Engineer: A phenylalanine in one of the target's helices marks this site. The target is a polymerase beta nucleotidyltransferase domain-containing protein from Actinomycetota, possibly just one domain of it.

Target sequence: MIVVIPGALRGEIIDVLRGAGARFAFLHGSRASGACRPDSDVDVAAWWPGRAPQSFDVLLPPCVDLMVLNHAPLELAGRVALGGVLLFDDDPPARVHWVATTRKIYADELPRIRRSHREFMESMLRGR

Starting minibinder, 87 residues: MSPEEIEEERQSAKAMLAFARMLLRSTTRLARRVGDERAARILAKFDRLTRRAEALIPSNDPDTLDEAWASFAQIASKIQHLEAELQ

Structure prediction before any mutation:
């Protein structure tokens, strides 16, 4: 699918993420699917080999929404693993491993994920 | 998924949204009180992303509702980490 972001912005995102130590990154969301509007956020997901930063500590343009894959919810990370569009990959073995592992875990854990959503809701109701 | 299960998941997403909104309100007040303009801008962005994800709640697609829930949870987690930095 064609990814719609300006070349200069794409280059800036890659440079910032590399400079912050990320080894690979994907475009996801509406721009990855081709369903974007011109004013849509640029949804980017990136991975770090060691300790990952908080997303708000990576200085990206305001229109960019960064997901740090290392601690992202499985529901979101799994979708990136299935349908993300690669922006750059400086560590192909790590990227291949992360994608394969994440896809398998996501498929195996989906029923438990939904049960945990219900348990959170019930906990909120009890604590109120 | 049955219509009942879909509605249960929607209510779960609404609960996570309420939690994220509570954190947004309290942490935004903190950021303004201590005068941290960077944190205020980050929280404003989280508010916009929360509203974007809120648009997913009317969906009858279970995968879309799971995305909504996870988006709110991720935003809540980010707010908690930012709050810890504000002390």
């Amino acid at each position: 699918m064609i990814v719609v972001i300006p070349g200069a912005l794409r280059g800036e995102i890659i440079d910032v993420l590399r400079g912050a130590g990320a080894r690979f990154a994907f475009l996801h969301g509406s721009r990855a699917s081709g369903a974007c509007r011109p004013d849509s956020d640029v949804d980017v997901a990136a991975w770090w080999p060691g300790r990952a930063p908080q997303s708000f500590d990576v200085l990206l343009p305001p229109c960019v929404d960064l997901m740090v894959l290392n601690h992202a919810p499985l529901e979101l990370a799994g979708r990136v693993a299935l349908g993300g569009v690669l922006l750059f990959d400086d560590d192909p073995p790590a990227r291949v491993h992360w994608v394969a592992t994440t896809r398998k875990i996501y498929a195996d854990e989906l029923p438990r994920i939904r049960r945990s959503h219900r348990e959170f809701m019930e906990s909120m109701l009890r604590g109120r | 998924m049955s219509p009942e299960e879909i509605e249960e998941e929607r209510q779960s997403a609404k609960a996570m949204l309420a939690f994220a909104r509570m954190l947004l309100r309290s942490t935004t007040r903190l950021a303004r009180r201590v005068g941290d303009e960077r944190a205020a801008r980050i929280l404003a962005k989280f508010d916009r992303l929360t509203r974007r994800a809120e648009a997913l709640i009317p969906s009858n697609d279970p995968d879309t509702l799971d995305e909504a829930w996870a988006s709110f949870a991720q935003i809540a987690s980010k707010i908690q980490h930012l709050e810890a930095e504000l002390q």

Analyst: That is the target's Phe56, which meets binder helices 2 and 3. Every structure and effect on binding here is a computed estimate, not a measurement.

Engineer: The first step is S12W+R38M. Binder Ser12 rests on target His117 and Met121, while Arg38 bonds to Phe56's backbone and pairs with Asp57. Is it worth pursuing?

Analyst: No, it is predicted to bind worse. Trp12 lies against target Arg118 and Met121, and Met38 finds no lasting partner. Losing arginine's polar links may hurt, as may tryptophan's bulk.

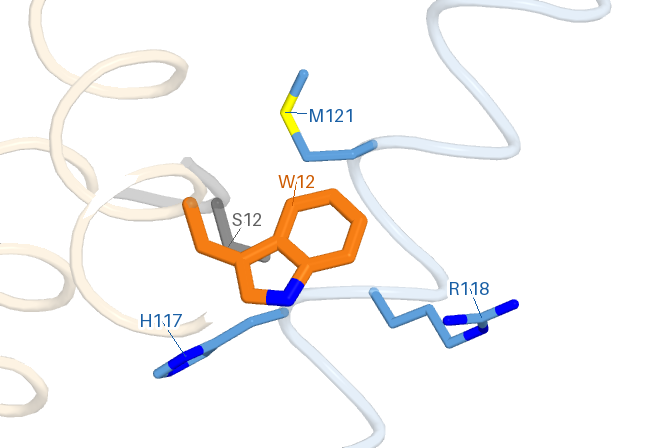
S12W beside target His117, Arg118 and Met121, with the old side chain gray, the new one orange and target residues blue. These views use one predicted model apiece and draw its polar contacts as dashes; a bond that most other predictions lack is treated as absent in the text.

Engineer: In E8Q+L49I, binder Glu8 starts out salt-bridged to target Arg118, and Leu49 lies against Asp65. Should I expect a boost?

Analyst: No, expect a decline. Ile49 still meets target Asp65, but Gln8 only grazes Arg118 and Met121. The lost charge pair is a plausible cause.

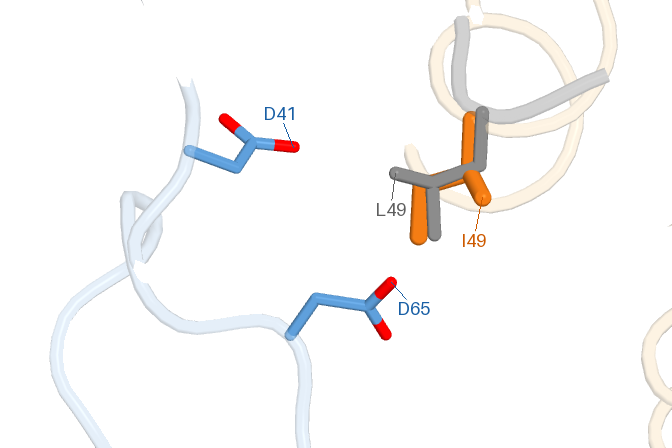
L49I with target Asp41 and Asp65.

Engineer: Next is D66N+E85I. Binder Asp66 pairs with target Arg114 and touches His117; Glu85 touches Phe56, close to the like-charged Asp57. Gain or loss?

Analyst: A predicted loss. Ile85 keeps the Phe56 contact, but Asn66 moves to target Glu75, and binder Asp63 also loses Arg114. Breaking those salt bridges may outweigh any relief from repulsion.

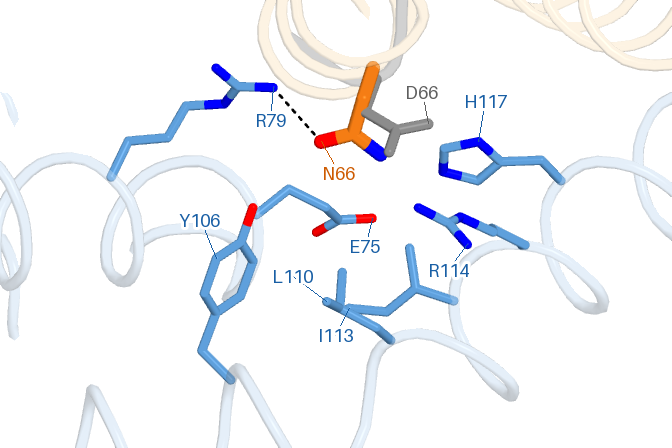
D66N with target residues including Glu75, Arg114 and His117.

Engineer: Should I prioritize W69F+L82Y? Binder Trp69 sits against target His117 and Phe120, and Leu82 against Phe56.

Analyst: Yes, predicted binding rises, and this becomes the working design. Both new rings keep those partners, while binder Ala15 gains Phe120 and Arg41 bonds to Phe56's backbone. A smaller ring at 69 may let helix 1 settle, though neither change is isolated.

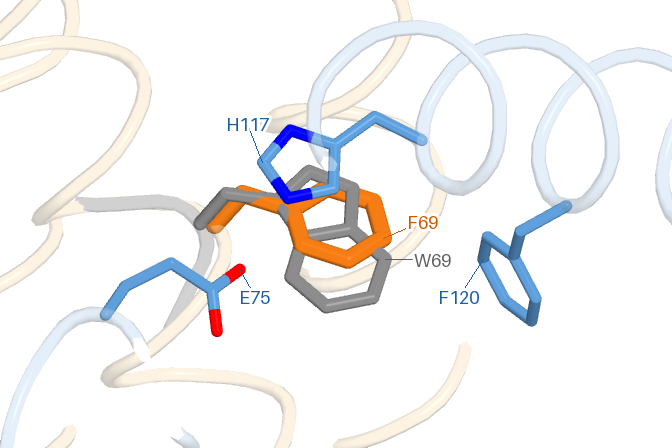
W69F with target Glu75, His117 and Phe120.

Engineer: Which way does R41A+F46L shift affinity? Besides that backbone bond, binder Arg41 touches target Leu59, and Phe46 touches Phe56.

Analyst: Downward, in the prediction. Neither smaller side chain keeps a stable hold on the target, which probably leaves Phe56 less well enclosed.

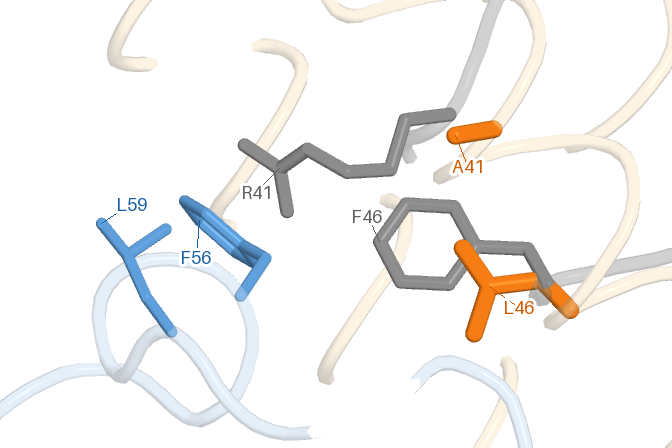
R41A+F46L with target Phe56 and Leu59.

Engineer: How does Q11I+K45F rank against the working design? Binder Gln11 brushes target Met121. Lys45 bonds to the backbones of Pro62 and Val64 and pairs with Asp65.

Analyst: Far below it in predicted binding. Ile11 rests on target Met121 and Phe45 on Phe56, but these greasy contacts apparently cannot replace lysine's polar network.

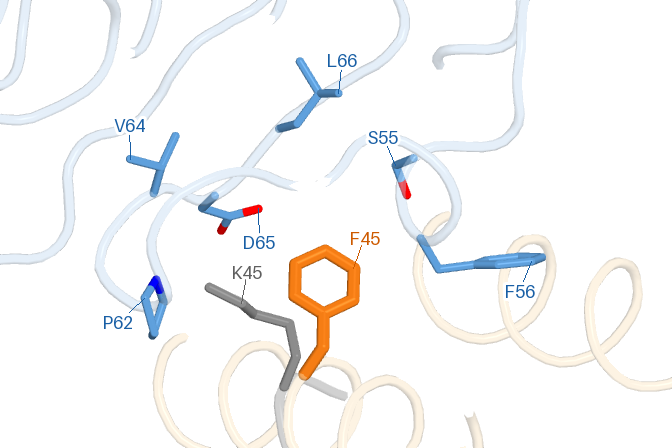
K45F with target residues including Phe56, Pro62, Val64 and Asp65.

Engineer: E9I+K45E replaces the same lysine, along with binder Glu9, which hydrogen-bonds to target His117. Is that worth pursuing?

Analyst: No, modelled binding is worse. Ile9 leans on target Arg114, and Glu45 has no settled contact. An acid cannot donate lysine's hydrogen bonds and is ill suited to Asp65, so both replacements at 45 suggest the amine matters.

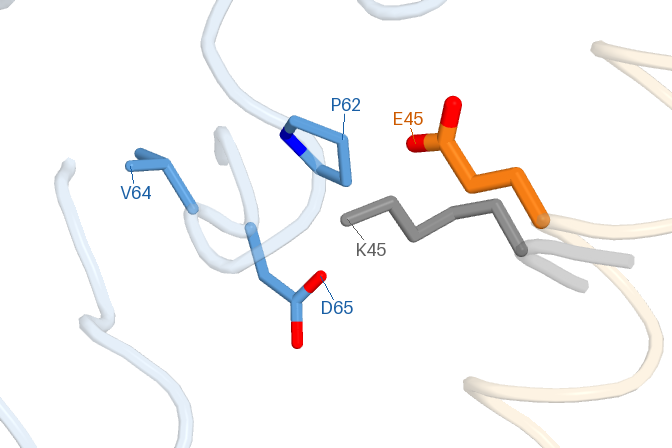
K45E with target Pro62, Val64 and Asp65.

Engineer: Should I expect a boost from L49M+P62G? Binder Leu49 contacts target Asp65, and binder Pro62 skims Arg114.

Analyst: No, expect about the same binding, so the working design stays. Met49 hardly reaches target Asp65, and Gly62 has no regular partner. Neither original contact seems to contribute much.

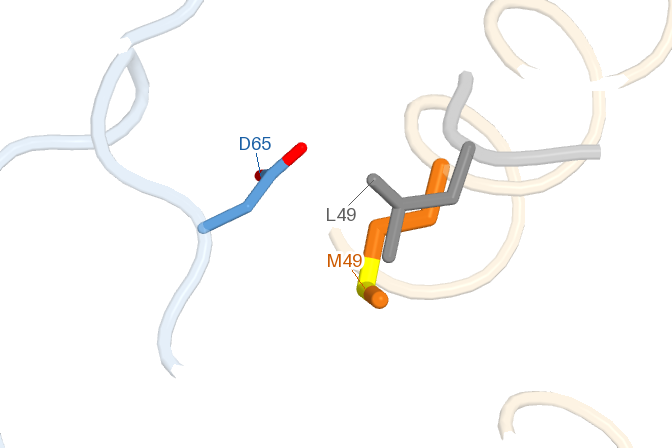
L49M with target Asp65.

Engineer: With R38K+Y82K, the binder positions involved are Arg38, paired with target Asp57, and Tyr82, against Phe56. Gain or loss?

Analyst: A large predicted loss. No reliable bound arrangement emerges, so contacts cannot explain it. A charge at 82 may suit Phe56 poorly, or the shorter lysine at 38 may miss Asp57.

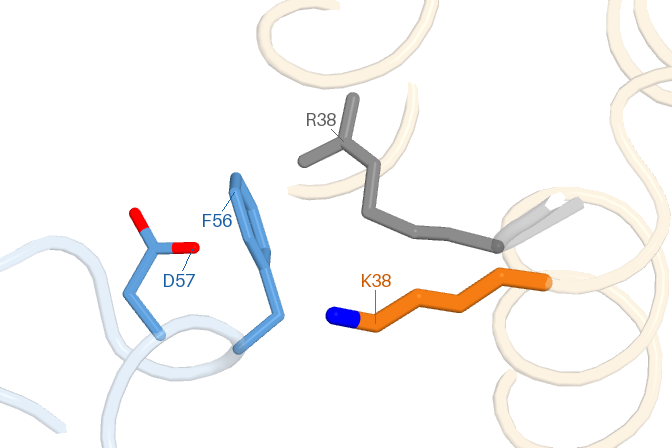
R38K with target Phe56 and Asp57.

Engineer: Should I prioritize F69M+A70K? Binder Phe69 lies on target His117 and Phe120, and Ala70 on Glu75 and Leu76.

Analyst: No, predicted binding falls sharply. Met69 loses its hold on the target. Lys70 keeps alanine's partners and forms a salt bridge with Glu75, but also sits against the positive Arg79. The missing ring, crowding and repulsion could all contribute.

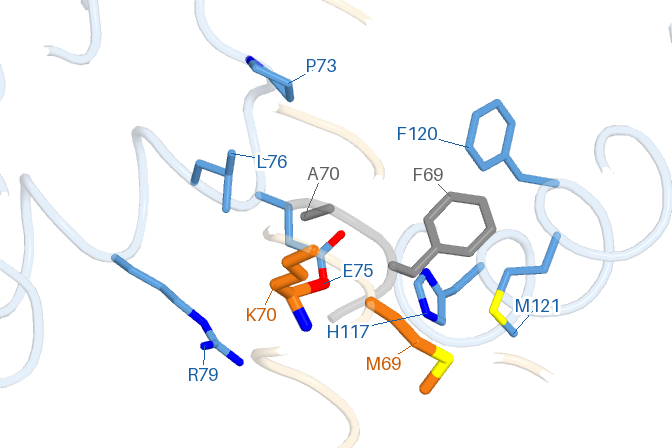
F69M+A70K with target residues including Glu75, Leu76, Arg79, His117 and Phe120.

Engineer: Binder Ile42 and Tyr82 both touch target Phe56. Which way does I42R+Y82F move affinity?

Analyst: Steeply downward, by prediction, with no trustworthy placement to read contacts from. Burying arginine beside Phe56 seems a likelier problem than removing a hydroxyl, but that is an inference.

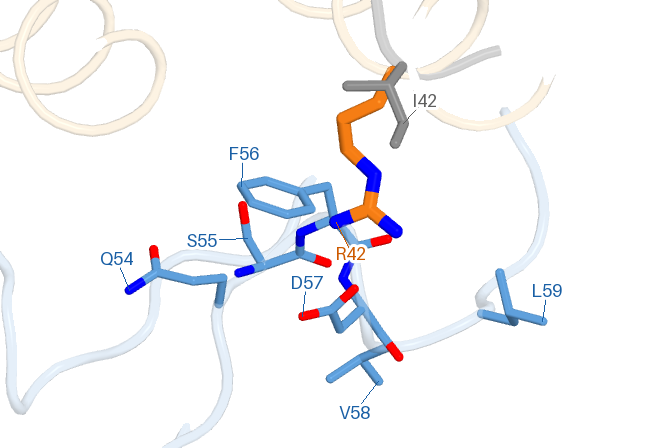
I42R, with the variant laid onto the working design's pose, near target residues including Phe56, Asp57 and Leu59.

Engineer: Where does S12A+F69Y rank? Binder Ser12 bonds to target His117's backbone and touches Met121, while Phe69 spans His117 and Phe120.

Analyst: Below the working design in computed binding. Ala12 keeps only Met121, Tyr69 keeps only His117, and binder Glu9 lets go of His117. Removing one hydroxyl and adding another may each disturb the fit along this target helix.

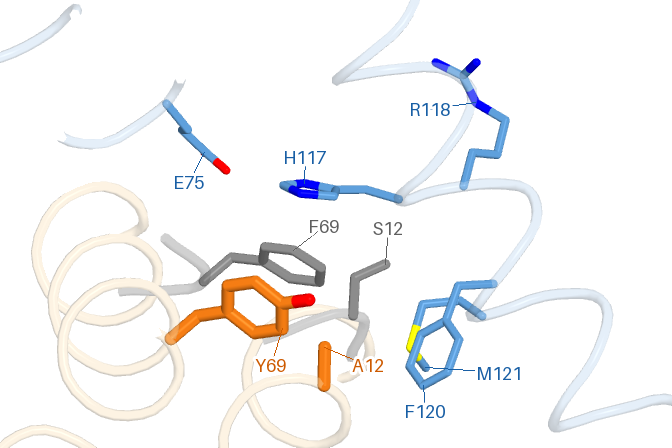
S12A+F69Y with target residues including His117, Phe120 and Met121.

Engineer: Is Q74M+K78A worth pursuing? Binder Gln74 rests on target Pro73 and Leu76, and Lys78 bonds to Leu66's backbone.

Analyst: Yes, it is predicted to bind better, and both changes enter the working design. Met74 keeps glutamine's partners and adds target Met67, while Ala78 just brushes Phe56. Methionine plausibly suits this nonpolar patch, though removing a lysine that is costly to bury could also help.

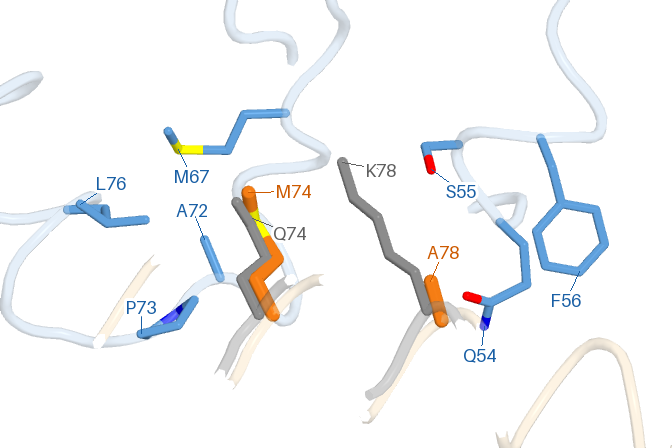
Q74M+K78A with target residues including Phe56, Met67, Pro73 and Leu76.

Engineer: Should I expect E9D+L49A to boost binding? Binder Glu9 touches target Arg114 and bonds to His117, and Leu49 still meets Asp65.

Analyst: No, expect little difference, and neither change is kept. Asp9 pairs with target Arg118 instead, perhaps offsetting the lost bond. Ala49 scarcely touches Asp65, again suggesting that leucine's contact is dispensable.

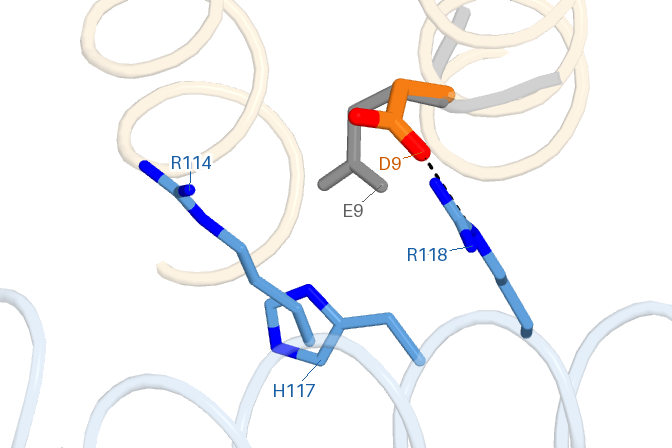
E9D with target Arg114, His117 and Arg118.

Engineer: Is A70G+Y82L a gain or a loss? Binder Ala70 now touches target Pro73, Glu75 and Leu76, and Tyr82 touches Phe56.

Analyst: A predicted gain, making this the working design. Gly70 only skims those three residues, and the restored Leu82 holds Phe56. Binder Glu67 gains target Leu76, and Arg38 takes over the Phe56 backbone bond from Arg41. Glycine may allow a closer approach, though the changes cannot be separated. Tyrosine at 82 is evidently not essential.

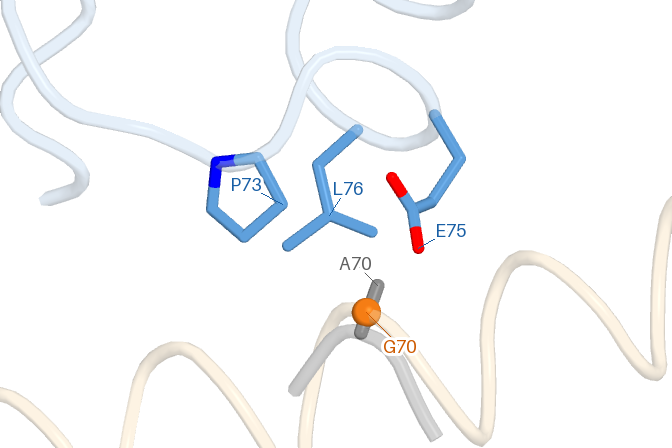
A70G with target Pro73, Glu75 and Leu76.

Engineer: Should I prioritize L49D+A78T? Binder Leu49 lies against target Asp65, and Ala78 grazes Gln54 and Phe56.

Analyst: No, predicted binding drops heavily. Asp49 sits near target Asp41 and Asp65, Thr78 presses on Phe56, and the binder shifts, with Glu9 and Ser12 losing their bonds to His117. Repulsion among the acids is a likely cause, and threonine's bulk may add to it.

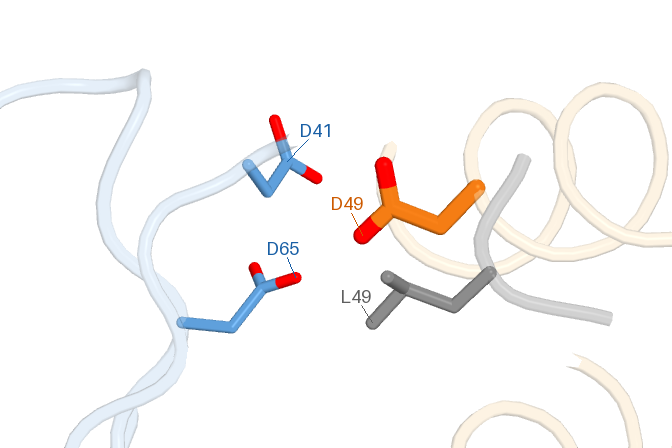
L49D with target Asp41 and Asp65.

Engineer: Which design comes out best overall?

Analyst: The one carrying W69F+A70G+Q74M+K78A, with position 82 back at leucine. It is predicted to bind far better than the start, with a confidently modelled interface.

Final sequence: MSPEEIEEERQSAKAMLAFARMLLRSTTRLARRVGDERAARILAKFDRLTRRAEALIPSNDPDTLDEAFGSFAMIASAIQHLEAELQ

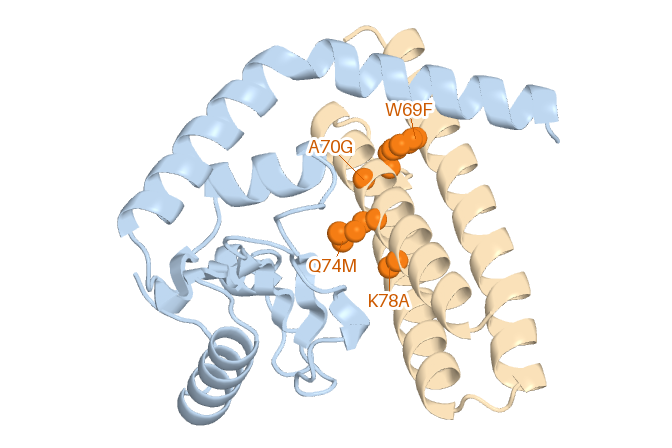
The whole final complex, target pale blue and binder pale orange, with side chains that differ from the start as orange spheres.

Engineer: So what does this target want from a binder?

Analyst: The predictions favor nonpolar packing in three places, though changes came in pairs and individual credit is uncertain. Target Phe56 is enclosed by binder Ile42, Phe46 and Leu82, with a small alanine nearby at 78. The target's Met67, Pro73 and Leu76 suit methionine at binder position 74, with glycine at 70. The target helix bearing His117, Phe120 and Met121 suits phenylalanine at 69 and a small, hydrogen-bonding serine at 12, backed by Ala15, Met16 and Phe19.

They also favor matched charges. Binder Arg38 meets target Asp57, while Lys45, Arg48 and Arg52 face the acidic cluster of Asp41, Asp43 and Asp65. Binder Asp63 and Asp66 pair with target Arg114, Glu67 pairs with Arg79, and an acid at 8 sits by Arg118.

Position 49 seems to tolerate several nonpolar side chains. The predictions argue against acids at 45 or 49, positive charges at 42, 70 or 82, and trading established salt bridges for greasy contacts.